# Nanobody design against a dynein light chain

The target was a dynein light chain from Alveolata.

Target sequence: MTERNVTWVVCEMDQDMKNDVEQQVNRAIDQKETEKEISEYIKSFFDKKYSPNWHCVVGKHFASYVTYTSKHYIFFYIGQMAILLYKL

Starting nanobody (VHH), numbered sequentially along the chain: EVQLAESGGGLVEPGGSLRLSCAASGRTFGIIFMGWGRQAPGKQRELVATITSSGKKVYVDSVKGRFTISRDNAKNTVYLQMNSLKPEDTAVYYCNAFTRLGPDLLEYSWGQGTQVTVSS

Predicted starting complex, target first:
Amino acid sequence: MTERNVTWVVCEMDQDMKNDVEQQVNRAIDQKETEKEISEYIKSFFDKKYSPNWHCVVGKHFASYVTYTSKHYIFFYIGQMAILLYKL
Amino acid sequence: EVQLAESGGGLVEPGGSLRLSCAASGRTFGIIFMGWGRQAPGKQRELVATITSSGKKVYVDSVKGRFTISRDNAKNTVYLQMNSLKPEDTAVYYCNAFTRLGPDLLEYSWGQGTQVTVSS
């Protein structure tokens, strides 16, 4: 069994929202197989609970250059998988 | 924006050591963290080590105890000391940075890479 280690790189979110991120990413990985499916799962949750429009990027290698709504941005690793989540 | 330039790669025998450097230039005052990744031929890029501006360090398990990341904030340079090198450490090593460019603008970027080859 592989233990999941989360490395919070940038977190500009309320603690309750960050708790949801951690919970939902673990649920997504448990239920989904691909990076696309994981990103879709997470975005859909945040759109529903915290209003649209959220954007989620999942992968091992990417660059980004984005603007976002204040306090609605997080970037982290879970294992070797990088996840960017932010709201416009 | 921030420009990242890696150096220090080369050919080394198993068990040897190398020290990689990554110099950041441009709008470096907004750098939140810097780190190293690597990509072996035919493989996906993997995170190797990261360090925040406050000095918190994180390593992938496969390099713990062998690699040490450090940062010279005055020079905006991050280093990767690689000891006890193995053939499986052969890869292009890339520097990365996460940079705040404005109150609601963040950049995540990678350098051009430096080749490390571990072979007898």

All structures and binding outcomes here were computed, and none has experimental support.

## The binder's loops beside target residues 7 to 10

Trial 1 compared T52->L with the starting design, and predicted binding was stronger. In the binder's CDR2, T52 had made no steady contact, whereas leucine just reached the target's T7 and W8. Elsewhere, binder F33 gained contact with target Y77 and binder L47 with target Q80, while binder V58 lost its packing against target T7. Leucine's own contact was so light that the benefit may have come partly from these nearby adjustments. This variant became the template, meaning the best design so far, on which the next change was made.

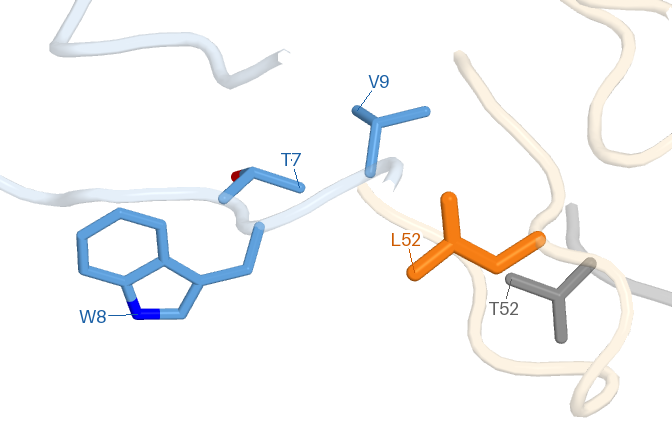
T52->L beside target T7, W8 and V9, with the old side chain in gray, the new one in orange and target residues in blue. Here and below, any dashes link polar atoms that lie close in one sampled model; some don't hold up in repeat predictions, and the text doesn't count them.

Trial 2 tested F98->L in CDR3, and the computed verdict was beneficial. Phenylalanine had lain against the target's V10, Y73 and F75, and leucine kept only V10. However, binder F33 shifted from target Y77 to F75, and binder L52 settled against target V9. A smaller side chain may have let its neighbors fit better, even though it touched less of the target itself. The change was carried forward.

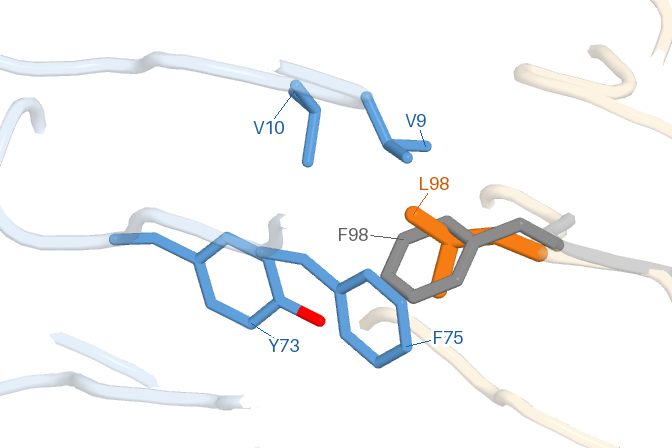
F98->L with target V9, V10, Y73 and F75.

## The CDR3 strand along target V66

In trial 3, owing to L106->F, the complex was predicted to weaken greatly. The binder's L106 had formed a backbone-to-backbone hydrogen bond with target V66, as neighboring strands do in a sheet, while its side chain rested against target Y68 and Y73. The phenylalanine variant could not be placed on the target with confidence, so its contacts could not be interpreted. A rigid ring may have fitted poorly where leucine had sat. The template kept L106.

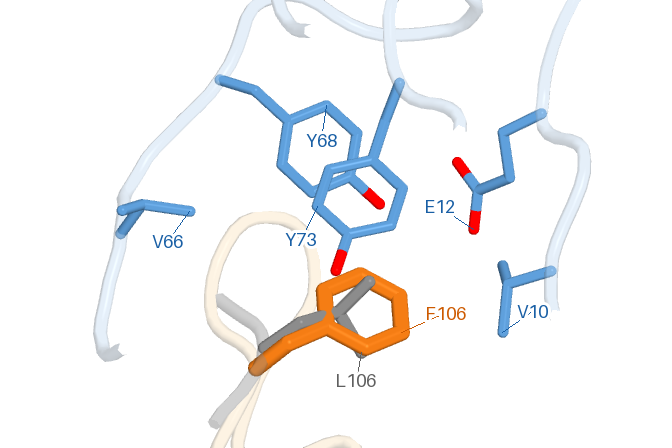
L106->F with target V10, E12, V66, Y68 and Y73.

Trial 4 concerned L105->M/L106->Y, and predicted binding worsened sharply. Binder L105 had touched target Y65, V66 and T67, and methionine lost V66. Tyrosine at 106 retained leucine's contacts, reached target V10 and E12, and formed a hydrogen bond with E12. Meanwhile, binder R100 lost its hydrogen bond to target Y68. The added contacts evidently did not compensate. An aromatic ring at 106 was a plausible culprit after trial 3, but the methionine's share could not be separated. Neither change was kept.

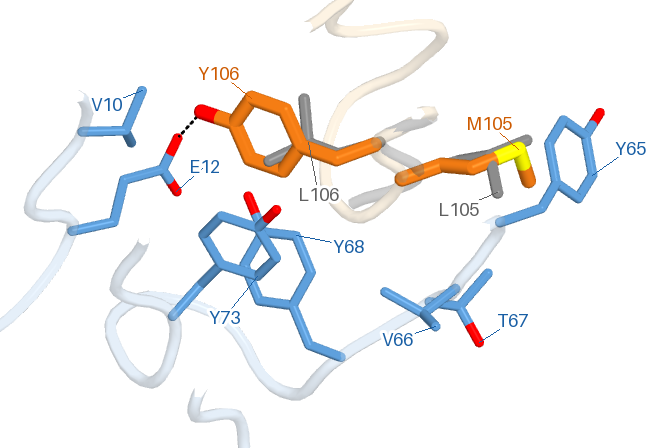
L105->M/L106->Y with target V10, E12, Y65, V66, T67, Y68 and Y73.

## CDR1 and CDR2 near target V10 and Y77

In trial 5, the I32->L variant outperformed the template in predicted binding. Both residues at this CDR1 position lay against target V10, and the only new contact was between binder T50 and target Y77. Leucine is the same size as isoleucine but branches farther from the backbone, which may have eased the local fit, although the contacts did not establish a cause. L32 joined the template.

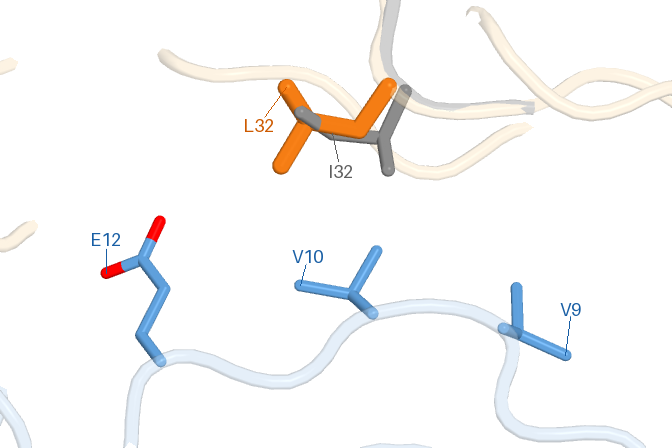
I32->L with target V9, V10 and E12.

In trial 6, T50->M was predicted to be binding-neutral. Threonine in CDR2 had touched target Y77, and the longer methionine reached T7 as well. Binder Y108 gained a hydrogen bond to target Y77, but binder L47 lost its packing against target Q80. The gains and the loss may have offset one another, and T50 stayed.

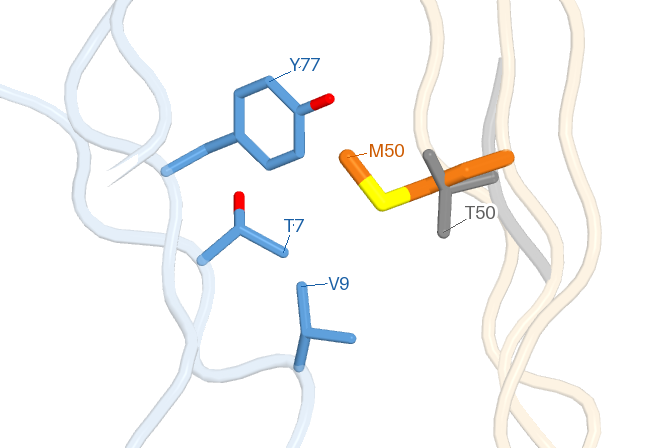
T50->M with target T7, V9 and Y77.

## Positions beside target Y68

Trial 7 set V58->E/D104->E against the template, and predicted binding was about equivalent. At CDR2 position 58, glutamate only grazed target T7, as valine had. At CDR3 position 104, it preserved aspartate's backbone hydrogen bond with target Y68 and its contacts with Y68 and S70. Around target Y77, binder F33 returned from target F75, binder Y108 gained a hydrogen bond, and binder T50 lost contact. Neither glutamate found a new partner, which was consistent with the outcome. The pair was not adopted.

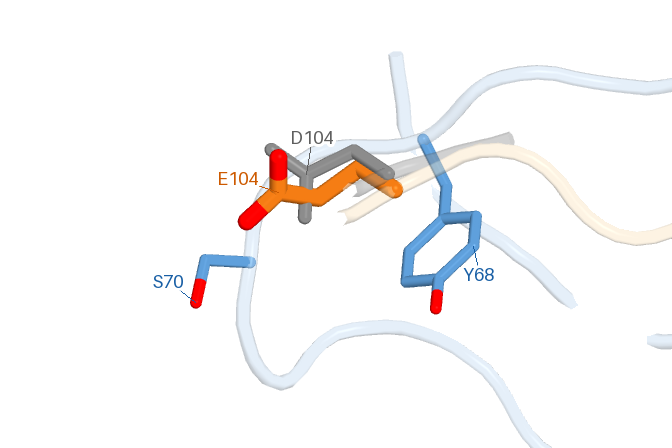
D104->E with target Y68 and S70.

Trial 8 assessed D104->A/L106->N, and the computed verdict was strongly detrimental. Alanine kept the backbone bond and packing with target Y68 but no longer reached S70, and binder T50 lost target Y77. Asparagine kept the backbone bond with target V66 and still lay against Y68 and Y73. It placed a polar amide where a hydrophobic side chain had been, and an amide is costly to shield from water without good hydrogen-bond partners. Together with the aromatic variants, this suggested that position 106 needed both leucine's shape and its nonpolar character, although alanine might also have contributed. Both changes were discarded.

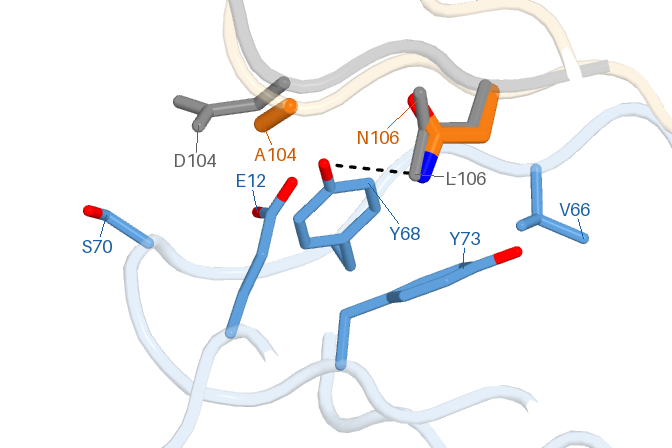
D104->A/L106->N with target E12, V66, Y68, S70 and Y73.

In trial 9, with P103->N, the complex was predicted to hold about as well as before. Proline and asparagine at this CDR3 position each only brushed target Y68. The position appeared peripheral, and removing proline's constraint on the backbone had no evident cost. The template retained P103.

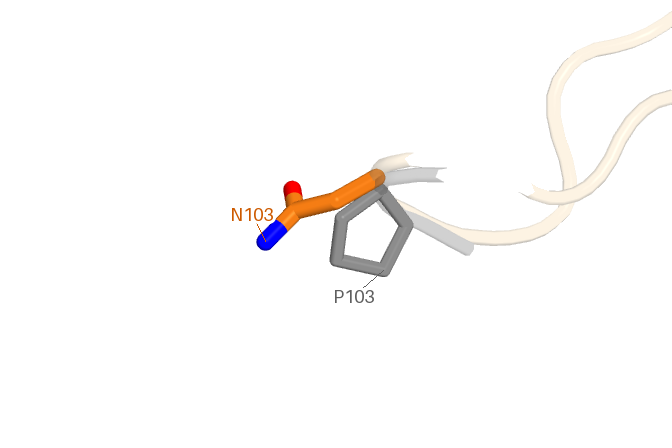
P103->N, with no target residue near enough to be drawn.

## Contacts with target V9 and Y65

Trial 10 examined F33->W in CDR1, and predicted binding worsened. Phenylalanine had contacted target V9 and F75, whereas tryptophan contacted V9 and Y77. Binder Y108 gained a hydrogen bond to target Y77, but binder L47, T50 and L52 lost their packing against target Q80, Y77 and V9, respectively. The larger ring system probably crowded these neighbors off the surface. F33 remained in the template.

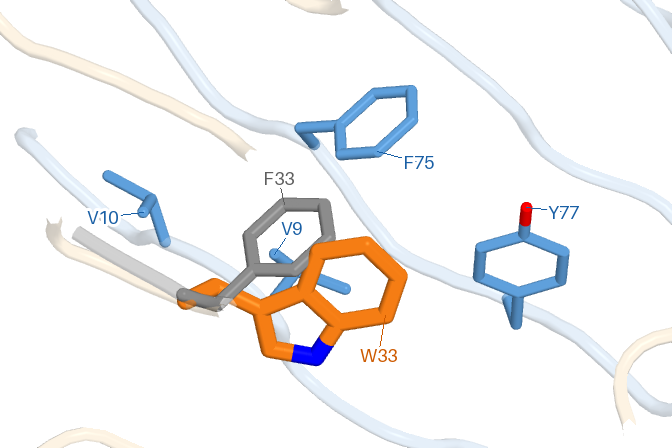
F33->W with target V9, V10, F75 and Y77.

In trial 11, the E107->Q variant paralleled the template in predicted binding. Glutamate and glutamine at this CDR3 position both rested against target Y65, and the only loss was binder L105's contact with target V66. Because the two residues have nearly the same shape, the result suggested that the negative charge mattered little here. E107 was left in place.

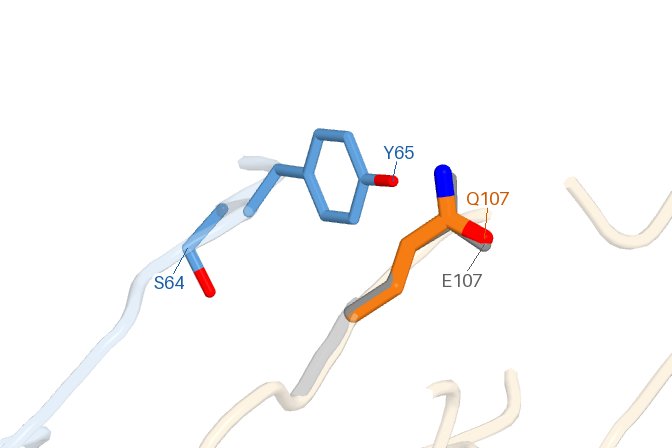
E107->Q with target S64 and Y65.

In trial 12, F33->M/V58->I was a predicted gain for binding. Methionine kept the contact with target V9 and gave up F75, while isoleucine packed against target T7, which valine had only grazed. Binder N96 also gained a hydrogen bond to target Y77. A slimmer, flexible residue at 33 may have relieved crowding, and the extra carbon at 58 may have closed a gap. Neither change was tested alone, so the credit belonged to the pair. Both entered the template, in which binder L98 now touched target F75 as well as V10.

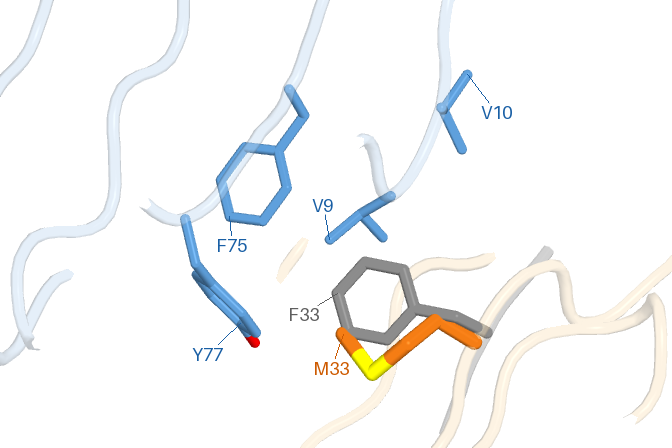
F33->M with target V9, V10, F75 and Y77.

## Around target T7, F75 and S70

Trial 13 compared L52->F with the template, and predicted binding was weaker. Leucine had rested against target V9, and phenylalanine added T7. However, binder T50 lost target Y77 and binder L98 lost target F75. Leucine had improved on threonine here, but the ring seemed to exceed the useful size, gaining local contact at its neighbors' expense. L52 was retained.

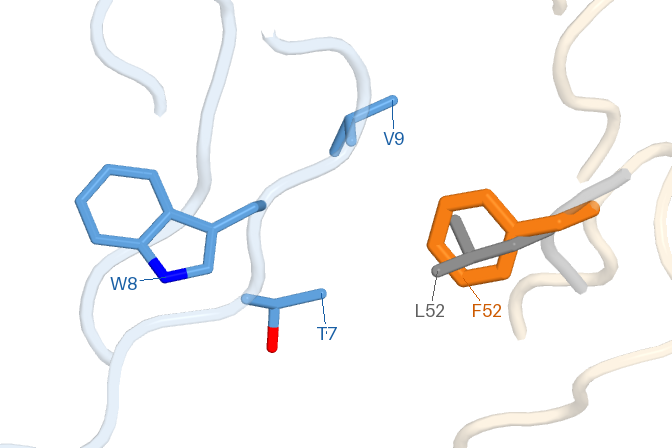
L52->F with target T7, W8 and V9.

Trial 14 tested L98->W, and the computed verdict was severely detrimental. Tryptophan kept leucine's contacts with target V10 and F75 and added V9, while binder M33 also reached V10. Yet target Y77 lost both its packing with binder T50 and its hydrogen bond with binder N96. At position 98, leucine had beaten phenylalanine and now far surpassed tryptophan, which suggested limited room between the two proteins. The template kept L98.

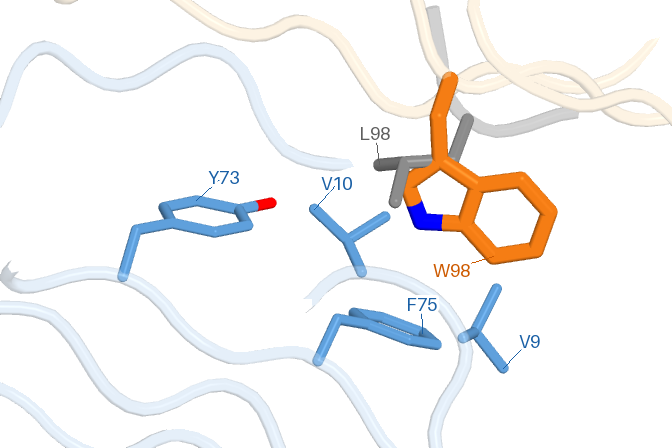
L98->W with target V9, V10, Y73 and F75.

In trial 15, with D104->Y, the complex was predicted to remain about as stable. Tyrosine reproduced aspartate's backbone bond with target Y68 and its contacts with Y68 and S70, while binder L105 lost target T67. Every residue tried at 104 had kept that backbone bond, and the tolerance of a large ring suggested space around the side chain. The change was not carried forward.

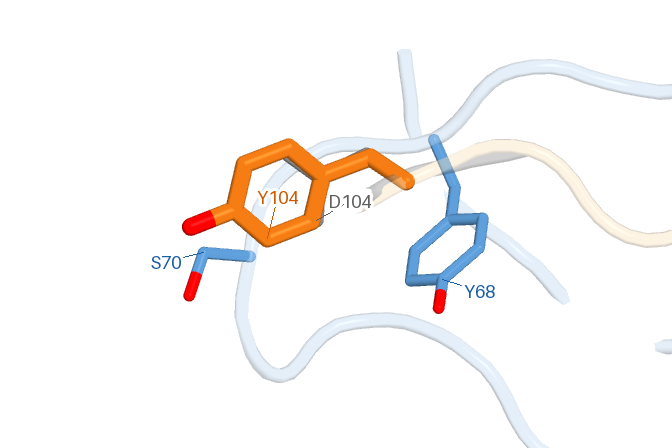
D104->Y with target Y68 and S70.

Trial 16 concerned L52->W/S109->Y, and predicted binding worsened greatly. Tryptophan kept leucine's contact with target V9, added T7, and formed a hydrogen bond to the V9 backbone. At CDR3 position 109, tyrosine only skimmed target A63, as serine had. Binder T50 and N96 lost their interactions with target Y77, and binder L98 lost target F75. The resemblance to trial 13 pointed to bulk at 52, though an effect of Y109 could not be excluded. Neither change was kept.

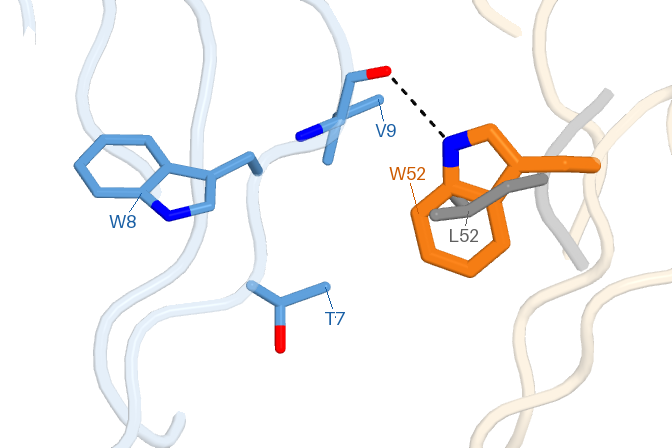
L52->W with target T7, W8 and V9.

## What the target wants from a binder

The best design came from trial 12 and carried I32->L/F33->M/T52->L/V58->I/F98->L. Its predicted binding was far better than that of the starting design, and its interface was modelled with confidence.

Final sequence: EVQLAESGGGLVEPGGSLRLSCAASGRTFGILMMGWGRQAPGKQRELVATILSSGKKIYVDSVKGRFTISRDNAKNTVYLQMNSLKPEDTAVYYCNALTRLGPDLLEYSWGQGTQVTVSS

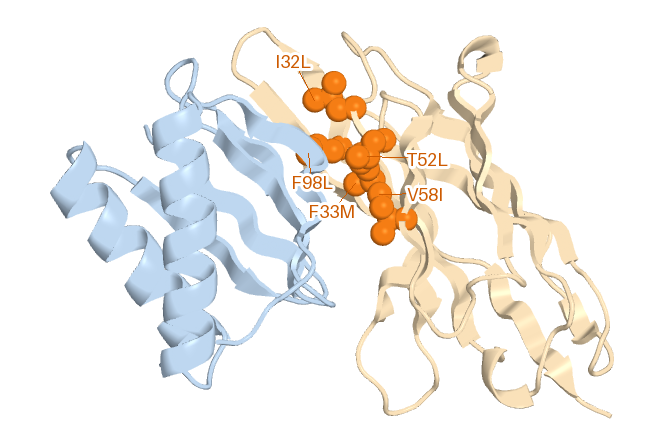
The whole final complex, with the target in pale blue, the binder in pale orange and the side chains that differ from the start as orange spheres.

The predictions favored keeping a CDR3 strand in which binder positions 104, 106 and 108 made backbone hydrogen bonds with target Y68, V66 and S64. Leucine was preferred at 106, against target Y68 and Y73, since every variant with an aromatic or polar replacement fared far worse. Binder positions 50, 103, 104 and 107 tolerated some substitution without a predicted gain.

Other binder residues supported the modelled interface but were never varied. R100 formed a salt bridge with target E12, L101 lay against target Y65, and Y108 lay against target F62 and F75. In the framework, Q44, R45 and W110 engaged the target's K60 to F62 loop, and L47 met target Y77 and Q80.

Over the target's T7, V9, V10 and F75, the predictions favored medium-sized, nonaromatic hydrophobic side chains: leucine at binder positions 32, 52 and 98, and methionine at 33 together with isoleucine at 58. They disfavored tryptophan at 33 and aromatic rings at 52 and 98. Such rings often touched more of the target themselves, but tended to cost neighboring binder residues their contacts, especially with target F75 and Y77.